Client: An arginine sits beside a lysine at this site on a bacterial pyridoxamine 5'-phosphate oxidase family protein. How does my 71-residue minibinder meet it?

The target sequence is: MKKIFAILLAAAFVACSSENTPAEQSAPAPVKIDHAAYSSPNAAAQQRVYDYMKGIGVFYIATVDGDQPRVRPFGALHIYEGKMYIITGHKKRVAQQLAANPKVEFCAQKDSEWVRVACTLVEDERVEAKKAYLDAYPHLRGQYNENDDNTAIYYLKDATATFSSFTTADETVKF

The starting binder is: QKLTASERYNKYFKEAKDELKRQLRARNGGAEEFTDADLEALEDFDHASQFPVDEKTTSEEMKRRLRALIQ

Consultant: That arginine, target R93, and its neighbour K92 face acidic residues on the binder's second helix. The same helix reaches the target strand carrying P73 and F74, while the first helix lies against target H139 and Q143. Every structure and every shift in binding here comes from computation, not measurement.

Client: What does E43->W/D44->K do to the binder?

Consultant: Predicted affinity decreases sharply. In the starting design's second helix, E43 rests against target K92 and R93 and hydrogen-bonds to the R93 backbone, while D44 forms a salt bridge with target R72. The variant cannot be placed reliably. Trading two acids for a bulky ring and a positive charge probably suits this basic patch poorly, though neither replacement can be blamed alone.

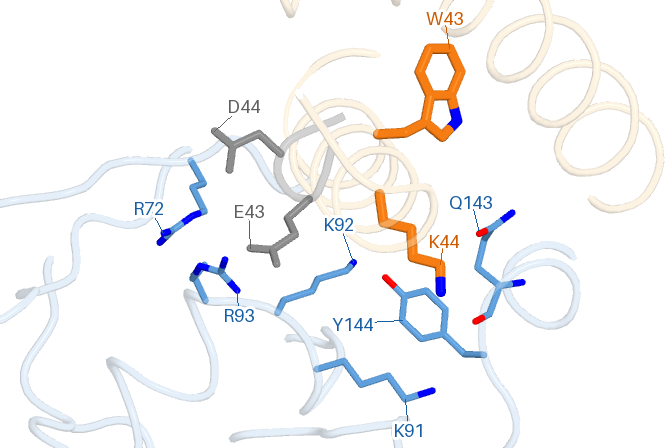
Binder E43->W/D44->K is overlaid on the earlier pose near target R72, K92 and R93, with old side chains gray, new ones orange and target residues blue. These views use one predicted model apiece and draw its polar contacts as dashes; some don't hold up in repeat predictions, and the text doesn't count them.

Client: How about K63->Q?

Consultant: It comes out far ahead of the start in the prediction and becomes the current lead. Position 63 is on the binder's third helix, where neither lysine nor glutamine keeps a steady contact with the target. The replacement removes a positive charge, but the contacts do not explain the gain.

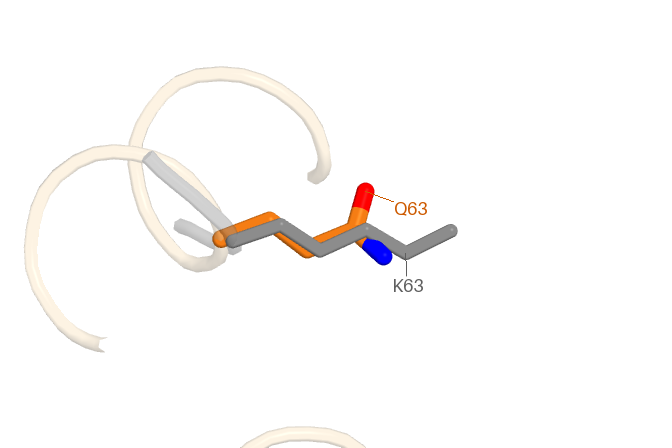
Binder K63->Q is shown with the old binder overlaid on the new pose and no target residue near enough to draw.

Client: And E43->G/D46->I?

Consultant: By the model, that variant is much less likely to bind than the current lead. Binder E43 had been hydrogen-bonding to the backbone of target R93 and V94, and D46, a helical turn along, had a salt bridge with target K92. No dependable binding position emerges without them. Losing both acids may be the cause, and glycine can also loosen a helix, but these effects cannot be separated here.

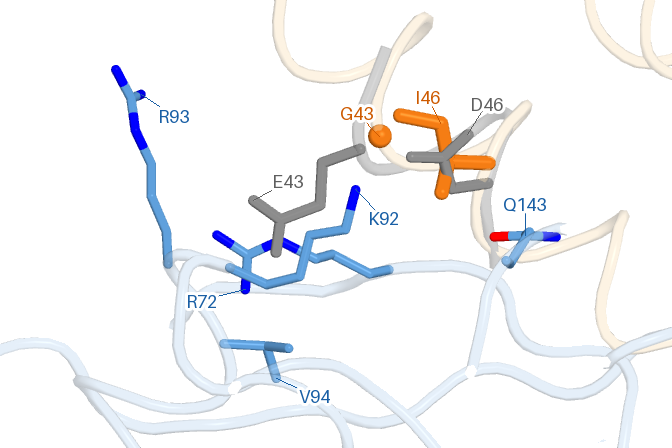
Binder E43->G/D46->I is overlaid on the earlier pose beside target K92, R93, V94 and Q143.

Client: What happens with L39->E?

Consultant: The modelled interface improves, so E39 joins Q63 in the current lead. Both leucine and glutamate at this second-helix position only graze target R93, and binder E40 loses its salt bridge to that arginine. Extra negative charge near a basic patch may help, although no new contact accounts for the result.

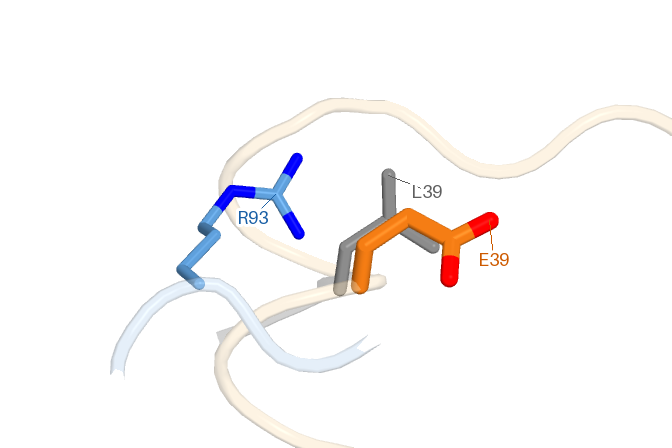
Binder L39->E appears with target R93.

Client: What about E43->S?

Consultant: It falls far behind in the prediction. Binder E43 lies against target K92 and R93, holding R93 through both a salt bridge and a hydrogen bond to its backbone. Serine makes only a backbone hydrogen bond with K92. Binder E40 gains salt bridges to target R72 and R93, yet these do not compensate, suggesting that glutamate's reach and charge matter at position 43 itself.

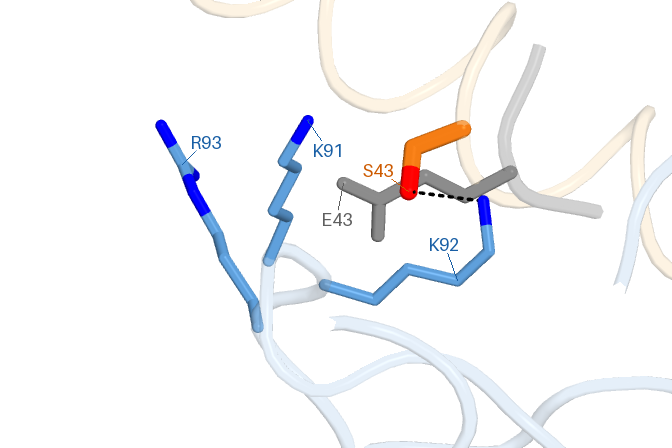
Binder E43->S is drawn with target K91, K92 and R93.

Client: How does D46->N fare?

Consultant: Predicted affinity decreases steeply. Binder D46 rests on target K92 and pairs with its charge, whereas asparagine only brushes target K92 and Q143. Binder E40 again picks up both arginine salt bridges without rescuing the variant. Asparagine is about the size of aspartate but neutral, so the lost charge is the likely cause.

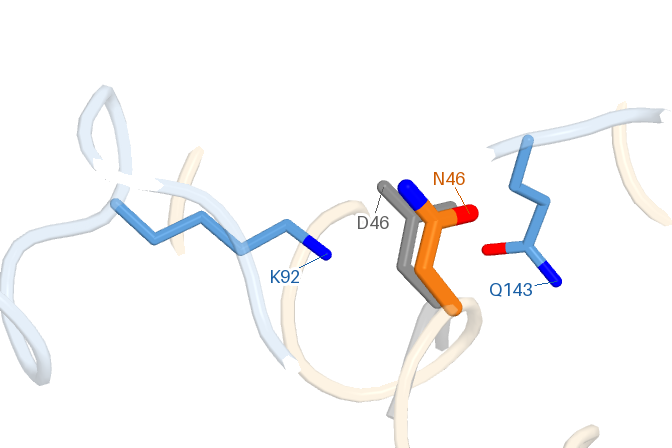
Binder D46->N is shown beside target K92 and Q143.

Client: And Y9->Q, on the first helix?

Consultant: The modelled interface deteriorates badly. Binder Y9 lies against target H139, and glutamine keeps that contact and even adds a hydrogen bond. Elsewhere, binder D44 shifts from target P73 to R72, binder A48 leaves P73, and binder H47 loses its backbone bond with target G75. The aromatic ring may help seat the whole binder in a way that an extra hydrogen bond cannot.

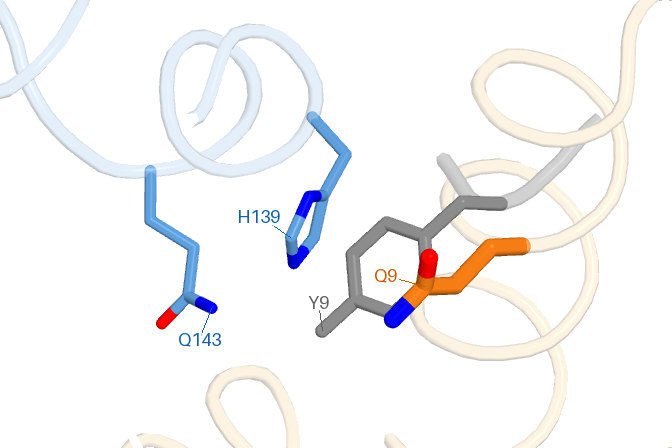
Binder Y9->Q appears with target H139 and Q143.

Client: What does D44->F give?

Consultant: A design less likely to bind, by the model. In the current lead, this second-helix aspartate touches target P73, and phenylalanine does too. Binder E43 loses its salt bridge with target R93, while binder D36 and E40 gain bonds to that arginine. The larger ring finds no new partner and may disturb the neighbouring glutamate.

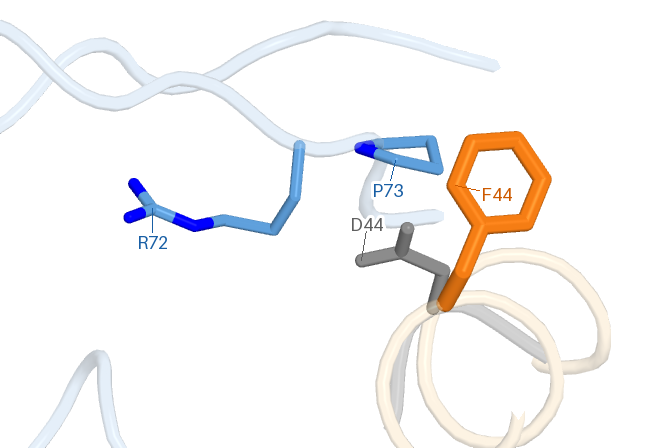
Binder D44->F is drawn near target R72 and P73.

Client: Where does N10->Y land?

Consultant: About level in the prediction, so it is not kept. Binder N10, on the first helix, hydrogen-bonds to the backbone of target H139. Tyrosine spreads across target H139, G142 and Q143 and bonds to the G142 backbone. However, binder S6 loses its hydrogen bond to H139 and Y9 its packing there, so the gains and losses may cancel.

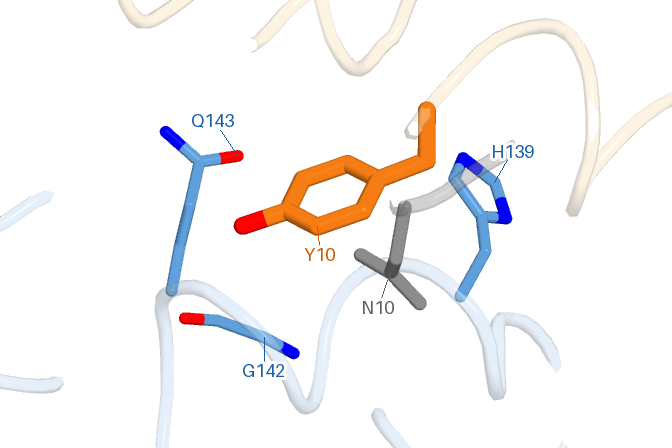
Binder N10->Y is shown with target H139, G142 and Q143.

Client: How about E40->S?

Consultant: Predicted affinity is essentially unchanged, and the current lead stays. Binder E40, on the second helix, leans on target R93, which serine hardly reaches. Binder S49 also loses a hydrogen bond to target Q143. Neither contact seems to contribute much, so the acids along this helix appear unequal in importance.

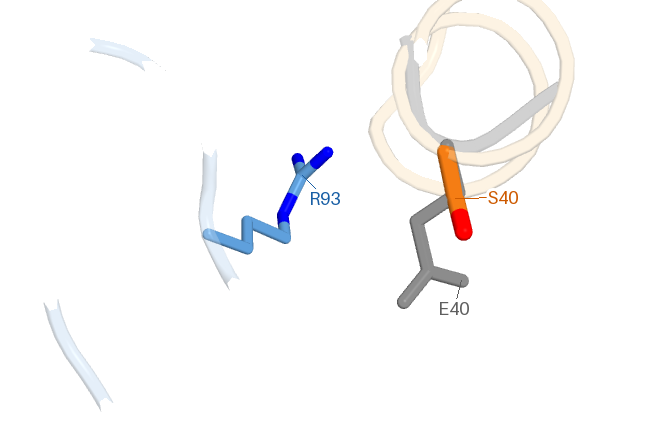
Binder E40->S appears beside target R93.

Client: What comes of S49->A/V53->I?

Consultant: Predicted affinity increases, and both replacements enter the current lead. On the second helix, alanine gives up serine's hydrogen bond to target Q143. In the following loop, isoleucine sits against target H139, as valine does. Binder P52 gains contact with target Y137, while binder D46 loses its packing against target K92 but keeps the salt bridge. Alanine favors helices and isoleucine offers more nonpolar surface, so either or both could be responsible.

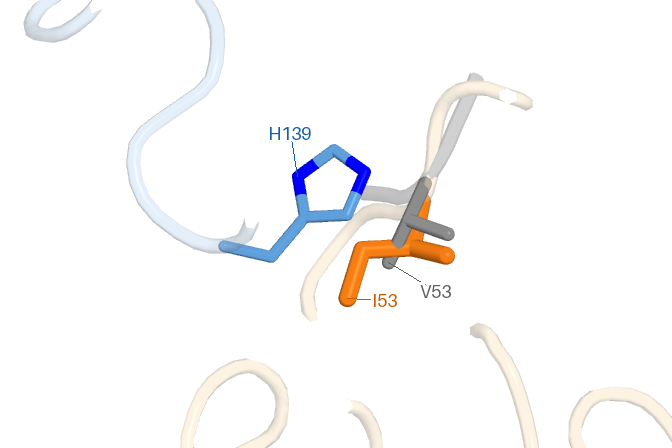
Binder V53->I is drawn with target H139.

Client: And H47->F?

Consultant: That variant comes out far behind in the prediction. Binder H47, on the second helix, nestles against target F74 and K92, hydrogen-bonds to T88, and makes a backbone-to-backbone bond with G75. Phenylalanine adds contact with target R72 and V94 but cannot hydrogen-bond to T88. Binder Q50 also loses its bonds to the backbone of target G75, A76 and I87. Added packing seems a poor exchange for this polar network.

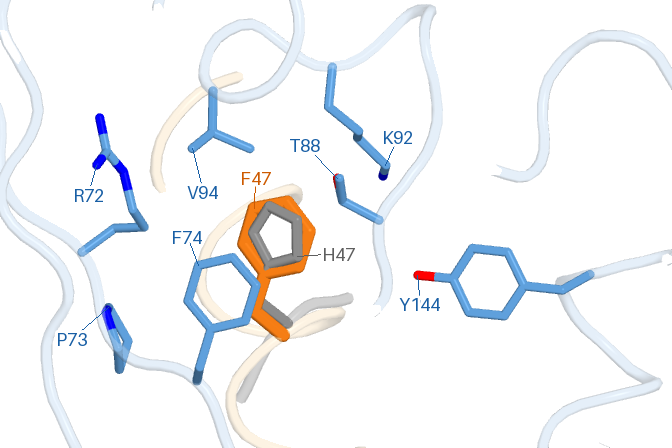
Binder H47->F is shown among target R72, F74, T88, K92 and V94.

Client: What is the result for Y9->L?

Consultant: The model makes it much less likely to bind. Leucine has no lasting target contact where tyrosine meets target H139. Binder S6 loses its bond to the H139 backbone, and although some contacts form elsewhere, binder D44 again leaves target P73 and binder H47 loses its bond to target G75. Since neither glutamine nor leucine substitutes, the position probably needs tyrosine's size and flat ring.

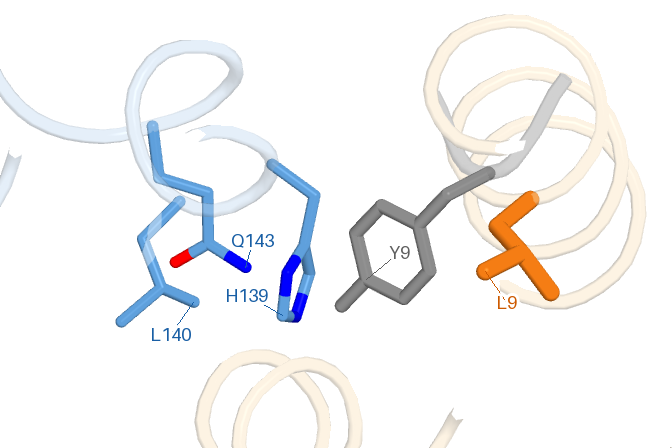
Binder Y9->L appears with target H139, L140 and Q143.

Client: How does H47->Q compare with the current lead?

Consultant: The modelled interface deteriorates. Glutamine keeps histidine's contacts with target F74 and K92 and its hydrogen bond to T88, adding bonds to target K92, Y144 and the I87 backbone. But binder D46 loses its salt bridge with K92, and binder Q50 its bond to the target G75 backbone. The new bonds seem to come at the neighbours' expense.

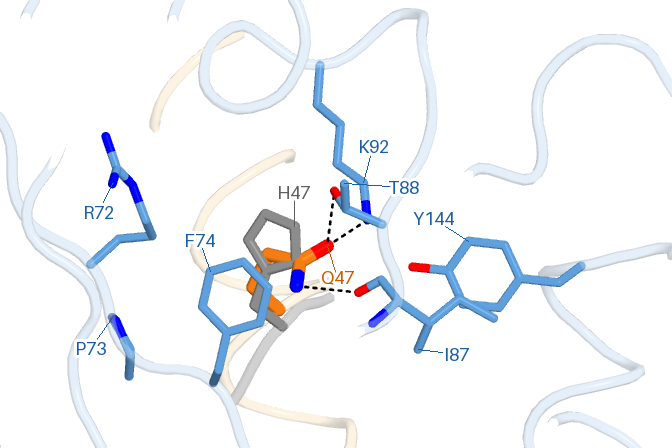
Binder H47->Q is drawn among target F74, I87, T88, K92 and Y144.

Client: And H47->D?

Consultant: Predicted affinity decreases. Aspartate retains histidine's contacts with target F74, G75 and T88 and forms a salt bridge with K92. However, binder E43 loses its packing against target R93, and binder Q50 again loses its bond to G75. All three replacements of H47 break that Q50 bond, suggesting that histidine best accommodates its neighbours. The two that still hydrogen-bond to T88 suffer less.

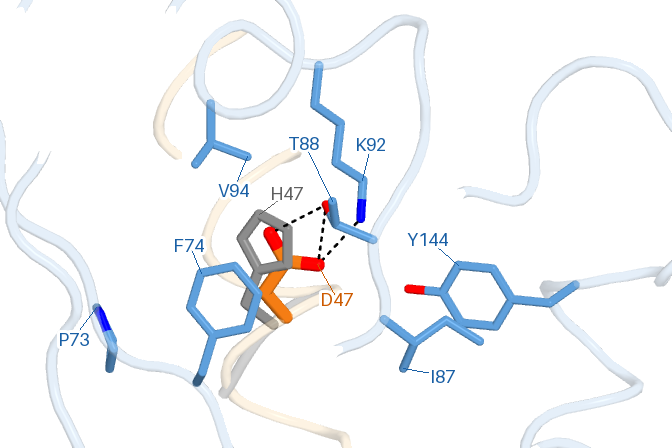
Binder H47->D is shown among target F74, T88, K92 and Y144.

Client: Which design is best overall?

Consultant: The one carrying L39->E/S49->A/V53->I/K63->Q, which comes out far ahead of the start in the prediction and has a confidently modelled interface.

Its sequence is: QKLTASERYNKYFKEAKDELKRQLRARNGGAEEFTDADEEALEDFDHAAQFPIDEKTTSEEMQRRLRALIQ

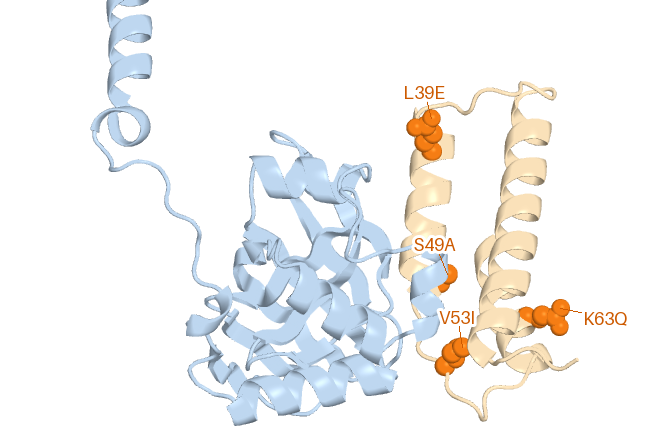
The whole final complex shows the target in pale blue and the binder in pale orange, with side chains that differ from the start as orange spheres.

Client: So what does this target want from a binder?

Consultant: The predictions favor well-placed acids facing target K92 and R93: a long glutamate at binder position 43 and a charged aspartate at 46. They also favor glutamate at 39, which forms a salt bridge with R93 in the final model. Histidine is preferred at 47, bonding to target T88 while binder Q50 engages the nearby target backbone, and tyrosine at 9, against target H139.

Binder A49 and I53 are favored as a pair, and Q63 for reasons the contacts leave open. Position 10 tolerates tyrosine and 40 tolerates serine. The predictions argue against removing the acids at 43 or 46, putting phenylalanine at 44 or 47, shrinking Y9, or adding a local contact that costs the neighbouring residues theirs.